# Design review: a minibinder against a Cytophagales DinB-like protein

The binder covered a largely helical surface of a DinB-like domain-containing protein from Cytophagales, where hydrophobic patches lay among histidines and charged residues. It was a 63-residue minibinder with two helices and flanking loops. All structures and binding effects here were computed, and none was measured.

Target sequence: MKSISKALLLNVLGQQIEGHIQQAVVHFQNMDEAALCQPSASGGWSIAQCLDHLNSYGRYYLPRLNQGLASRQHKPATDRLESSWVGGFFVRLMDPKTGTKTFRAVKRHQPASDLPAHQIVAEFIDQQEQLLDVLKQVENADTDGIRIALSIASWLHLPIGDILQFLVAHTERHIRQANRNLPSV

Starting binder: MIDLDNDNEDDFATAALWMALQRREILEAEARGDGADSYRLWLRRLEERRRLFPGFYSPYRRR

Predicted starting complex, target first:
Amino acid sequence: MKSISKALLLNVLGQQIEGHIQQAVVHFQNMDEAALCQPSASGGWSIAQCLDHLNSYGRYYLPRLNQGLASRQHKPATDRLESSWVGGFFVRLMDPKTGTKTFRAVKRHQPASDLPAHQIVAEFIDQQEQLLDVLKQVENADTDGIRIALSIASWLHLPIGDILQFLVAHTERHIRQANRNLPSV
Amino acid sequence: MIDLDNDNEDDFATAALWMALQRREILEAEARGDGADSYRLWLRRLEERRRLFPGFYSPYRRR
Repeated sequence: MKSISKALLLNVLGQQIEGHIQQAVVHFQNMDEAALCQPSASGGWSIAQCLDHLNSYGRYYLPRLNQGLASRQHKPATDRLESSWVGGFFVRLMDPKTGTKTFRAVKRHQPASDLPAHQIVAEFIDQQEQLLDVLKQVENADTDGIRIALSIASWLHLPIGDILQFLVAHTERHIRQANRNLPSV
Repeated sequence: MIDLDNDNEDDFATAALWMALQRREILEAEARGDGADSYRLWLRRLEERRRLFPGFYSPYRRR
């Protein structure tokens, strides 16, 4: 099992989460409901749909992250996080050449079509604040051996560091997608 | 090649590429000797912002 610096990982992820919060506060929070729900120019997801999709991940992972950390503050904090080949694994799995696309449990994470958009934006911001609190817990915890089941493949468990990287990377993807629905200036 | 900005790319494929880029950045920073001080500074700034502006990020946030 490879490892990475906990402090550096927390710094990178924390800055990205803060950026996602500020994006939602500056741009999404003050948009009209109609604008938040408007499909993209290409017919894809609206801003509200992107955020609702992200919120479904937070509803699954935030409780499990907190549960995994619950008894870990009583041991000396570790300074490295387990880091598996998760990025390489997902890239190989999703590579069209290898042809394995069996992990789409899409219905669990499909956004609804009739959305209370301002509530969705508020939930997104709250979830990102909760994720920052998770990073604070990780800083002070013995994180060795904490593993979280994947929402799309419950037989697969990944180290907590990989789960945190995934959540932030997944948020970055859909925030970029949502941003493409903003008016050009 | 997977286009990170293409909305039609598979959800996990694009997230995995973002993870790989993050991991590379962290490993390169560690090789340069970049320290943990930037995280502590970032955390202090965040906590100060939350204390000074406890609703700034969401008018719908409630307890």

Each design edited the incumbent, the best binder up to that point, and was judged against it.

## 1. A15Y and P59S

Binder Ala15, in the first helix, packed against target Phe166 and His170, while Pro59, in the tail, lay on target Gln29. Checked in silico, the pair looked like a downgrade and was dropped. No reliable pose emerged. Tyrosine may have been too large for the alanine's space, though the edits were not separated.

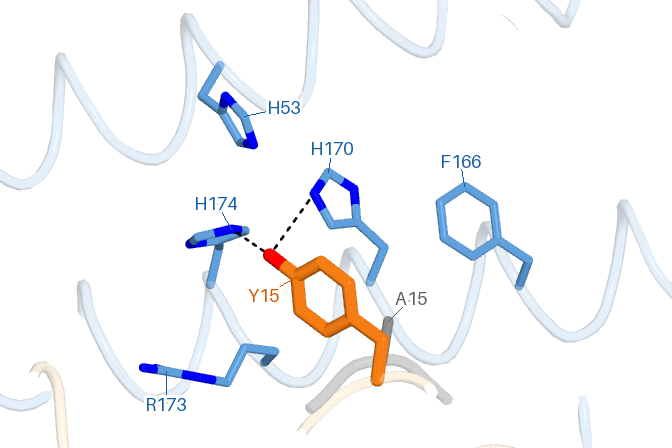
A15Y near target Phe166 and His170, with the old side chain gray, the new one orange and target residues blue. Only one of the repeated predictions is pictured each time, with dashes for its possible hydrogen bonds; the text follows the consensus of the predictions, so the two can differ.

## 2. D11Y and Y60H

Binder Asp11 hydrogen-bonded to target His53, Tyr57, His170 and His174 and formed a salt bridge with Arg173. Binder Tyr60 touched target Ala122. With both edits, predicted binding was looser, so the incumbent stayed. The model could not place this binder confidently. Replacing a compact carboxylate with a neutral ring plausibly disrupted the polar network, but Y60H may have contributed.

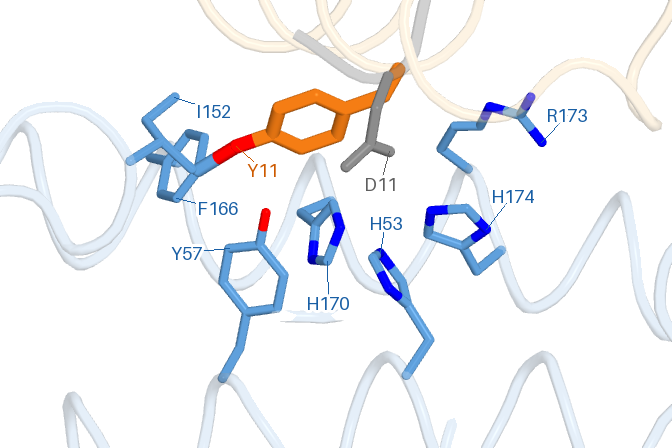
D11Y among target His53, Tyr57, His170, Arg173 and His174.

## 3. L46R

Binder Leu46, in the second helix, packed on target Leu132. The computed effect of L46R was an improvement, and it was carried forward. Arginine kept that contact and added salt bridges to target Glu18 and Glu129. Its long aliphatic stem and positive tip probably suited a hydrophobic spot flanked by acids.

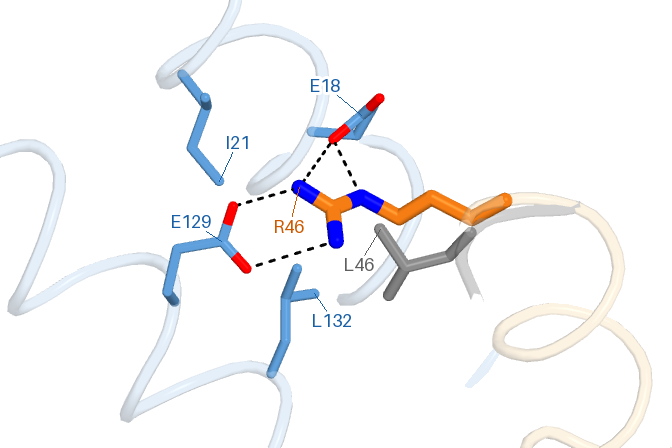
L46R with target Glu18, Glu129 and Leu132.

## 4. A20G and A29L

In the first helix, binder Ala20 grazed target Gly87 and Ala29 grazed target Leu8. The modelled pair looked like a step down and was discarded. No trustworthy pose was found. Glycine can destabilize a helix and leucine might have crowded the interface, but neither explanation was tested alone.

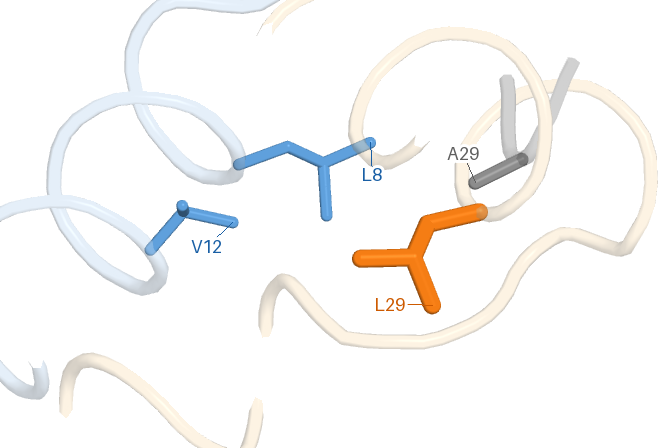
A29L beside target Leu8 and Val12.

## 5. L27E

Binder Leu27 rested against target Ile4. With glutamate there, the binder was predicted to hold more loosely, and leucine stayed. The pose was too uncertain to read contacts from, although a charge would be a poor partner for isoleucine's hydrocarbon side chain.

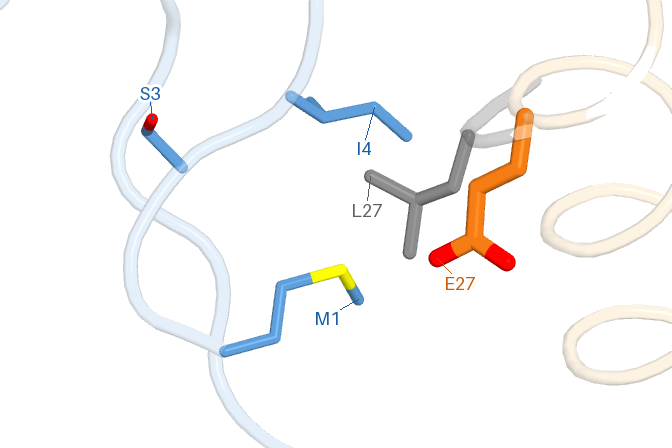
L27E near target Met1, Ser3 and Ile4.

## 6. I26V and Y39F

Binder Ile26 touched target Leu9. Binder Tyr39 packed on target Leu10, Leu135 and Lys136 and hydrogen-bonded to the backbone of Leu132. The predicted effect was a gain, and both edits entered the incumbent.

Val26 reached target Leu8, Leu9 and Val12. Phe39 gave up the bond to Leu132 but added packing on target Gly14 and Glu139. Trimming these side chains may have let the helices settle better, with the credit undivided.

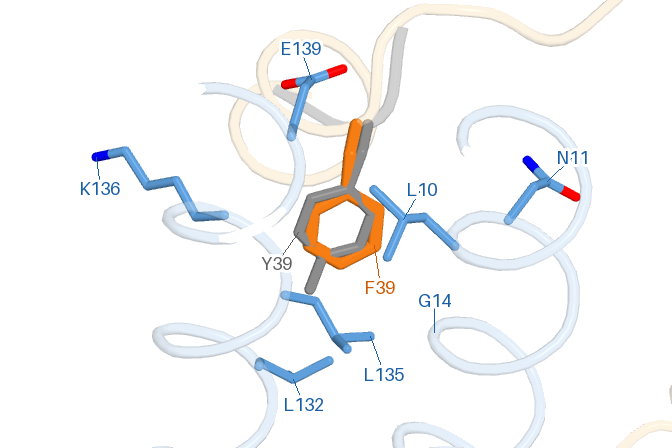
Y39F amid target Leu10, Gly14, Leu132, Leu135, Lys136 and Glu139.

## 7. D5Q, D10G, F12Y and F39L

Binder Asp5 paired with target Arg176 and bonded through the backbone with Arg180, while Asp10 touched target Thr102. Binder Phe12 packed on target Ile152 and Phe166, and Phe39 on the patch around Leu10 and Leu135. In silico this was a large downgrade, and it was rejected.

The pose shifted. Gln5 lost the arginine contacts, Gly10 held nothing steadily, Tyr12 traded target Ile152 for Phe90 and Met94, and Leu39 lost target Gly14 and Lys136. Weaker charge pairing and thinner packing were both plausible causes.

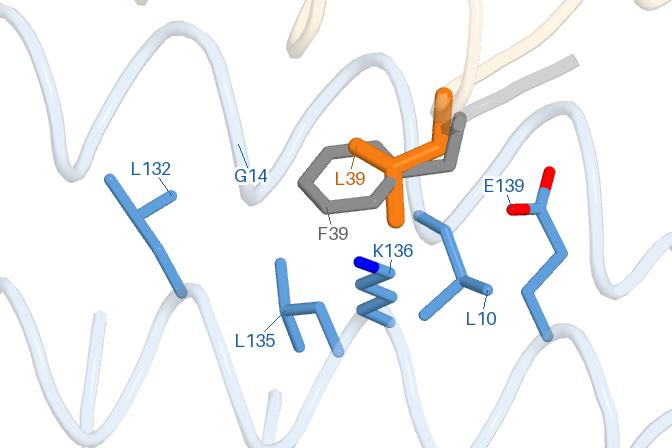
F39L with target Leu10, Gly14, Leu135, Lys136 and Glu139.

## 8. E9A and T14V

Both positions met target Arg173, binder Glu9 through a backbone hydrogen bond and Thr14 through packing and a hydrogen bond. The edited binder was expected to bind more tightly and became the incumbent.

Ala9 kept the backbone bond, Val14 kept only the packing, and binder Asn6 gained a backbone bond to Arg173. Neither original polar side chain seemed necessary, though the source of the gain was unclear.

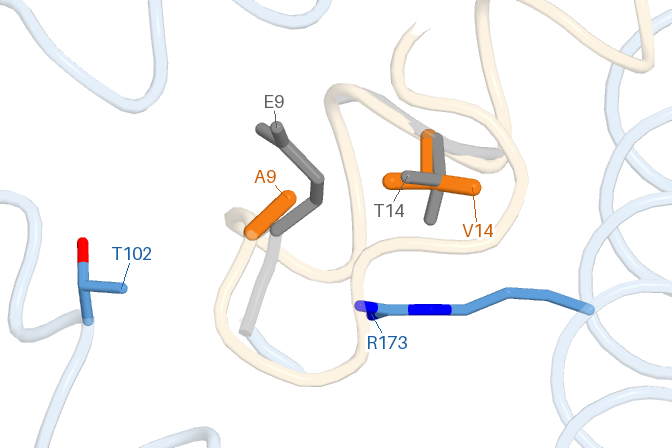
T14V and E9A near target Thr102 and Arg173.

## 9. Q22T and P59S

Binder Gln22 packed on target Leu13 and Gln165 and hydrogen-bonded to Gln16 and Gln165. Binder Pro59 had a backbone bond with target Gln29. The computed effect was about neutral, and the incumbent remained.

Thr22 retained only the bond to Gln16, and Ser59 made no lasting contact, so these losses apparently cost little. This tolerance of P59S pointed toward A15Y as the problem in design 1, albeit on a different background.

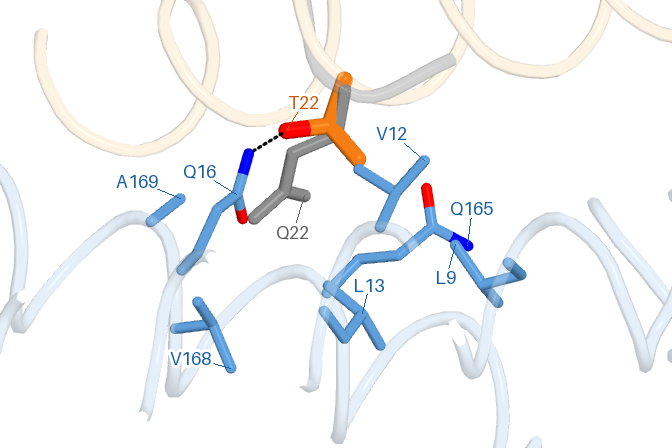
Q22T near target Leu13, Gln16 and Gln165.

## 10. V14Q and E25T

Binder Val14 lay against target Arg173 and Glu25 against target Val12. In the model, these edits looked like a wash and were not kept. Gln14 still packed on the arginine, while Thr25 only brushed the valine. Threonine, valine and glutamine had all packed at position 14, suggesting a permissive site.

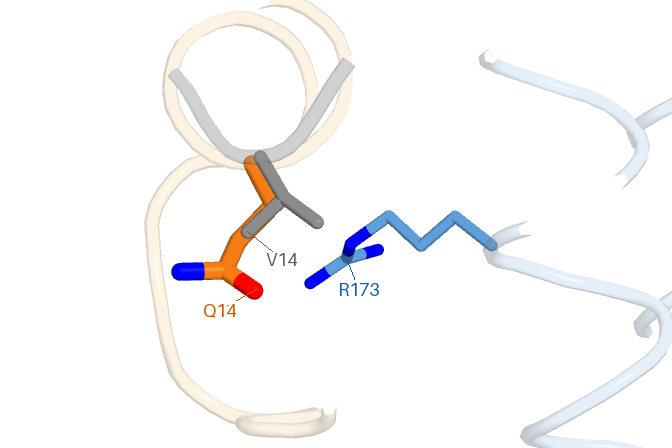
V14Q beside target Arg173.

## 11. L17Y and F53N

Neither binder Leu17 nor Phe53 touched the target consistently. With both replaced, predicted binding was tighter, and the edits were adopted.

The new residues also stayed off the target. Elsewhere, binder Glu47 regained a salt bridge with target Lys136, and binder Gln22 picked up target Val12. An indirect effect on the binder's shape was possible, but direct contacts did not explain the result.

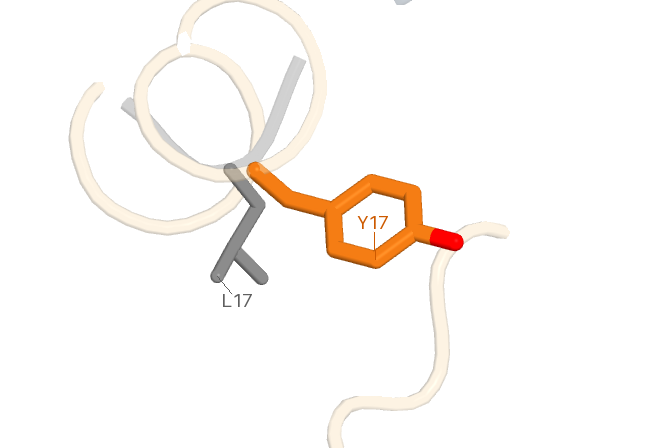
L17Y, with no target residue close enough to be drawn.

## 12. Q22N and A36I

Binder Gln22 now spanned target Val12, Leu13, Gln16 and Gln165, while Ala36, between the helices, skimmed target Ala7. The modelled effect was a reduction in binding, so both edits were set aside.

Asn22 lost Leu13 and Gln165, and Ile36 packed on target Ala7, Leu8 and Asn11. Since Thr22 had shed similar contacts without evident cost, shorter reach alone was an unconvincing explanation. Asparagine's weak helix preference or the added loop bulk might have mattered.

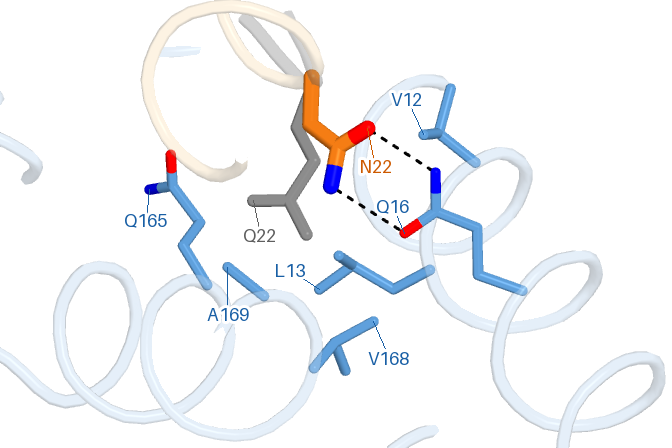
Q22N near target Val12, Leu13, Gln16 and Gln165.

## 13. V26I and F56Y

Binder Val26 nestled among target Ile4, Leu8, Leu9 and Val12. In the tail, binder Phe56 covered target Gln22, Val25 and Val26. Checked computationally, the pair looked like a setback and was dropped.

Ile26 lost target Val12, and Tyr56 kept only a faint touch on target Gln22. The extra methyl or the extra hydroxyl could have spoiled a close hydrophobic fit.

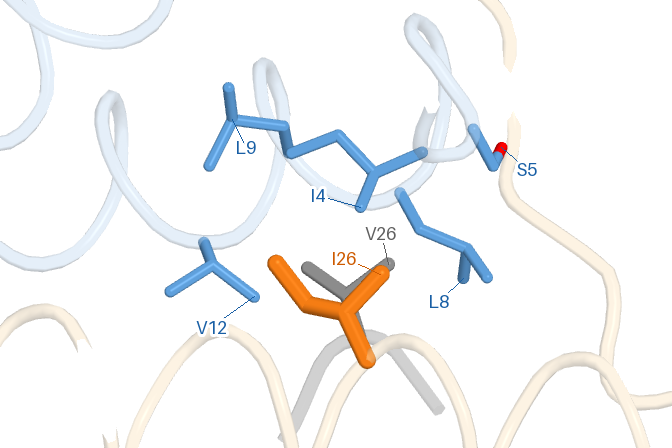
V26I among target Ile4, Leu8, Leu9 and Val12.

## 14. L4P, E25L, L41D and L43Y

Binder Leu4 and Leu41 had no stable target contacts, Glu25 packed on target Val12, and Leu43 on target Lys136. The edited binder was predicted to grip more tightly, and all four edits were retained.

Tyr43 spread across target Leu132 and Lys136, and Leu25 offered Val12 a nonpolar partner. Pro4 only grazed target Arg173, and Asp41 stayed clear. Better hydrophobic coverage was a reasonable inference, although no edit was isolated and binder Glu47 lost its salt bridge.

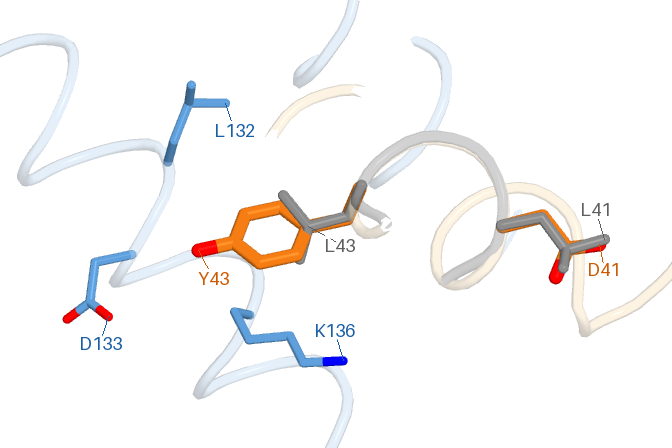
L43Y and L41D near target Leu132, Asp133 and Lys136.

## 15. V26L

Binder Val26 still sat against target Ile4, Leu8, Leu9 and Val12. The effect of V26L on predicted binding was a large reduction, and valine stayed.

Leu26 lost target Ile4. One helical turn away, binder Gln22 lost target Val12, Leu13 and its bond to the backbone of Gln165. The longer side chain probably nudged the helix out of place, consistent with valine also outperforming isoleucine in both paired comparisons.

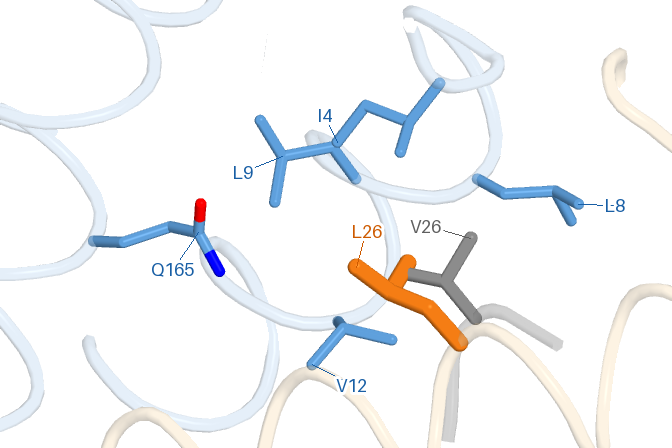
V26L with target Ile4, Leu8, Leu9, Val12 and Gln165.

## What the predictions favored

Design 14 was the best overall, with a confidently modelled interface and far better predicted binding than the start. It carried L4P, E9A, T14V, L17Y, E25L, I26V, Y39F, L41D, L43Y, L46R and F53N.

Final binder: MIDPDNDNADDFAVAAYWMALQRRLVLEAEARGDGADSFRDWYRRREERRRLNPGFYSPYRRR

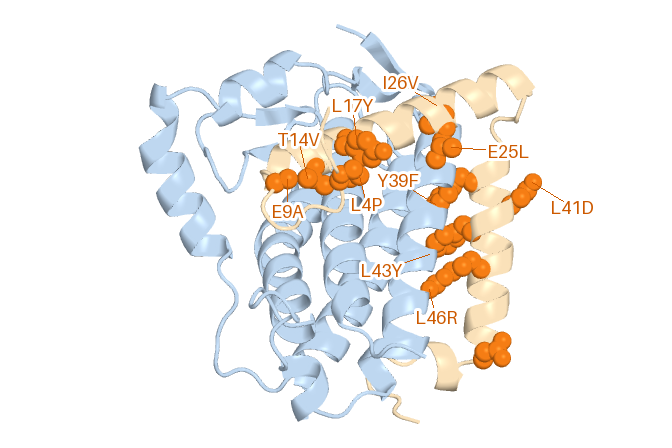
The final complex, with the target pale blue, the binder pale orange and side chains that differ from the start as orange spheres.

The clearest preferences, each backed by a single edit, were for binder Arg46 between target Glu18 and Glu129, compact Val26 on the patch around target Leu8 and Leu9, and leucine over glutamate at binder position 27.

With less certainty, the predictions favored acidic binder residues at the target's histidine and arginine face: Asp11 at the histidines and Arg173, and Asp5 and Asp7 toward Arg180. Binder Phe12 and a small Ala15 suited target Phe166, with unedited Trp18 and Met19 packing nearby. Aromatic binder residues Phe39, Trp42 and Tyr43 covered the area around target Leu10 and Leu132, and Phe56 covered target Val25. Binder positions 14 and 59 appeared tolerant.

The predictions argued against enlarging binder position 26 or putting an acid at 27. Bulk at 15, loss of the aspartates at 5 or 11, glycine at 20, leucine at 39 and tyrosine at 56 also warranted caution, though each was tried only alongside other edits.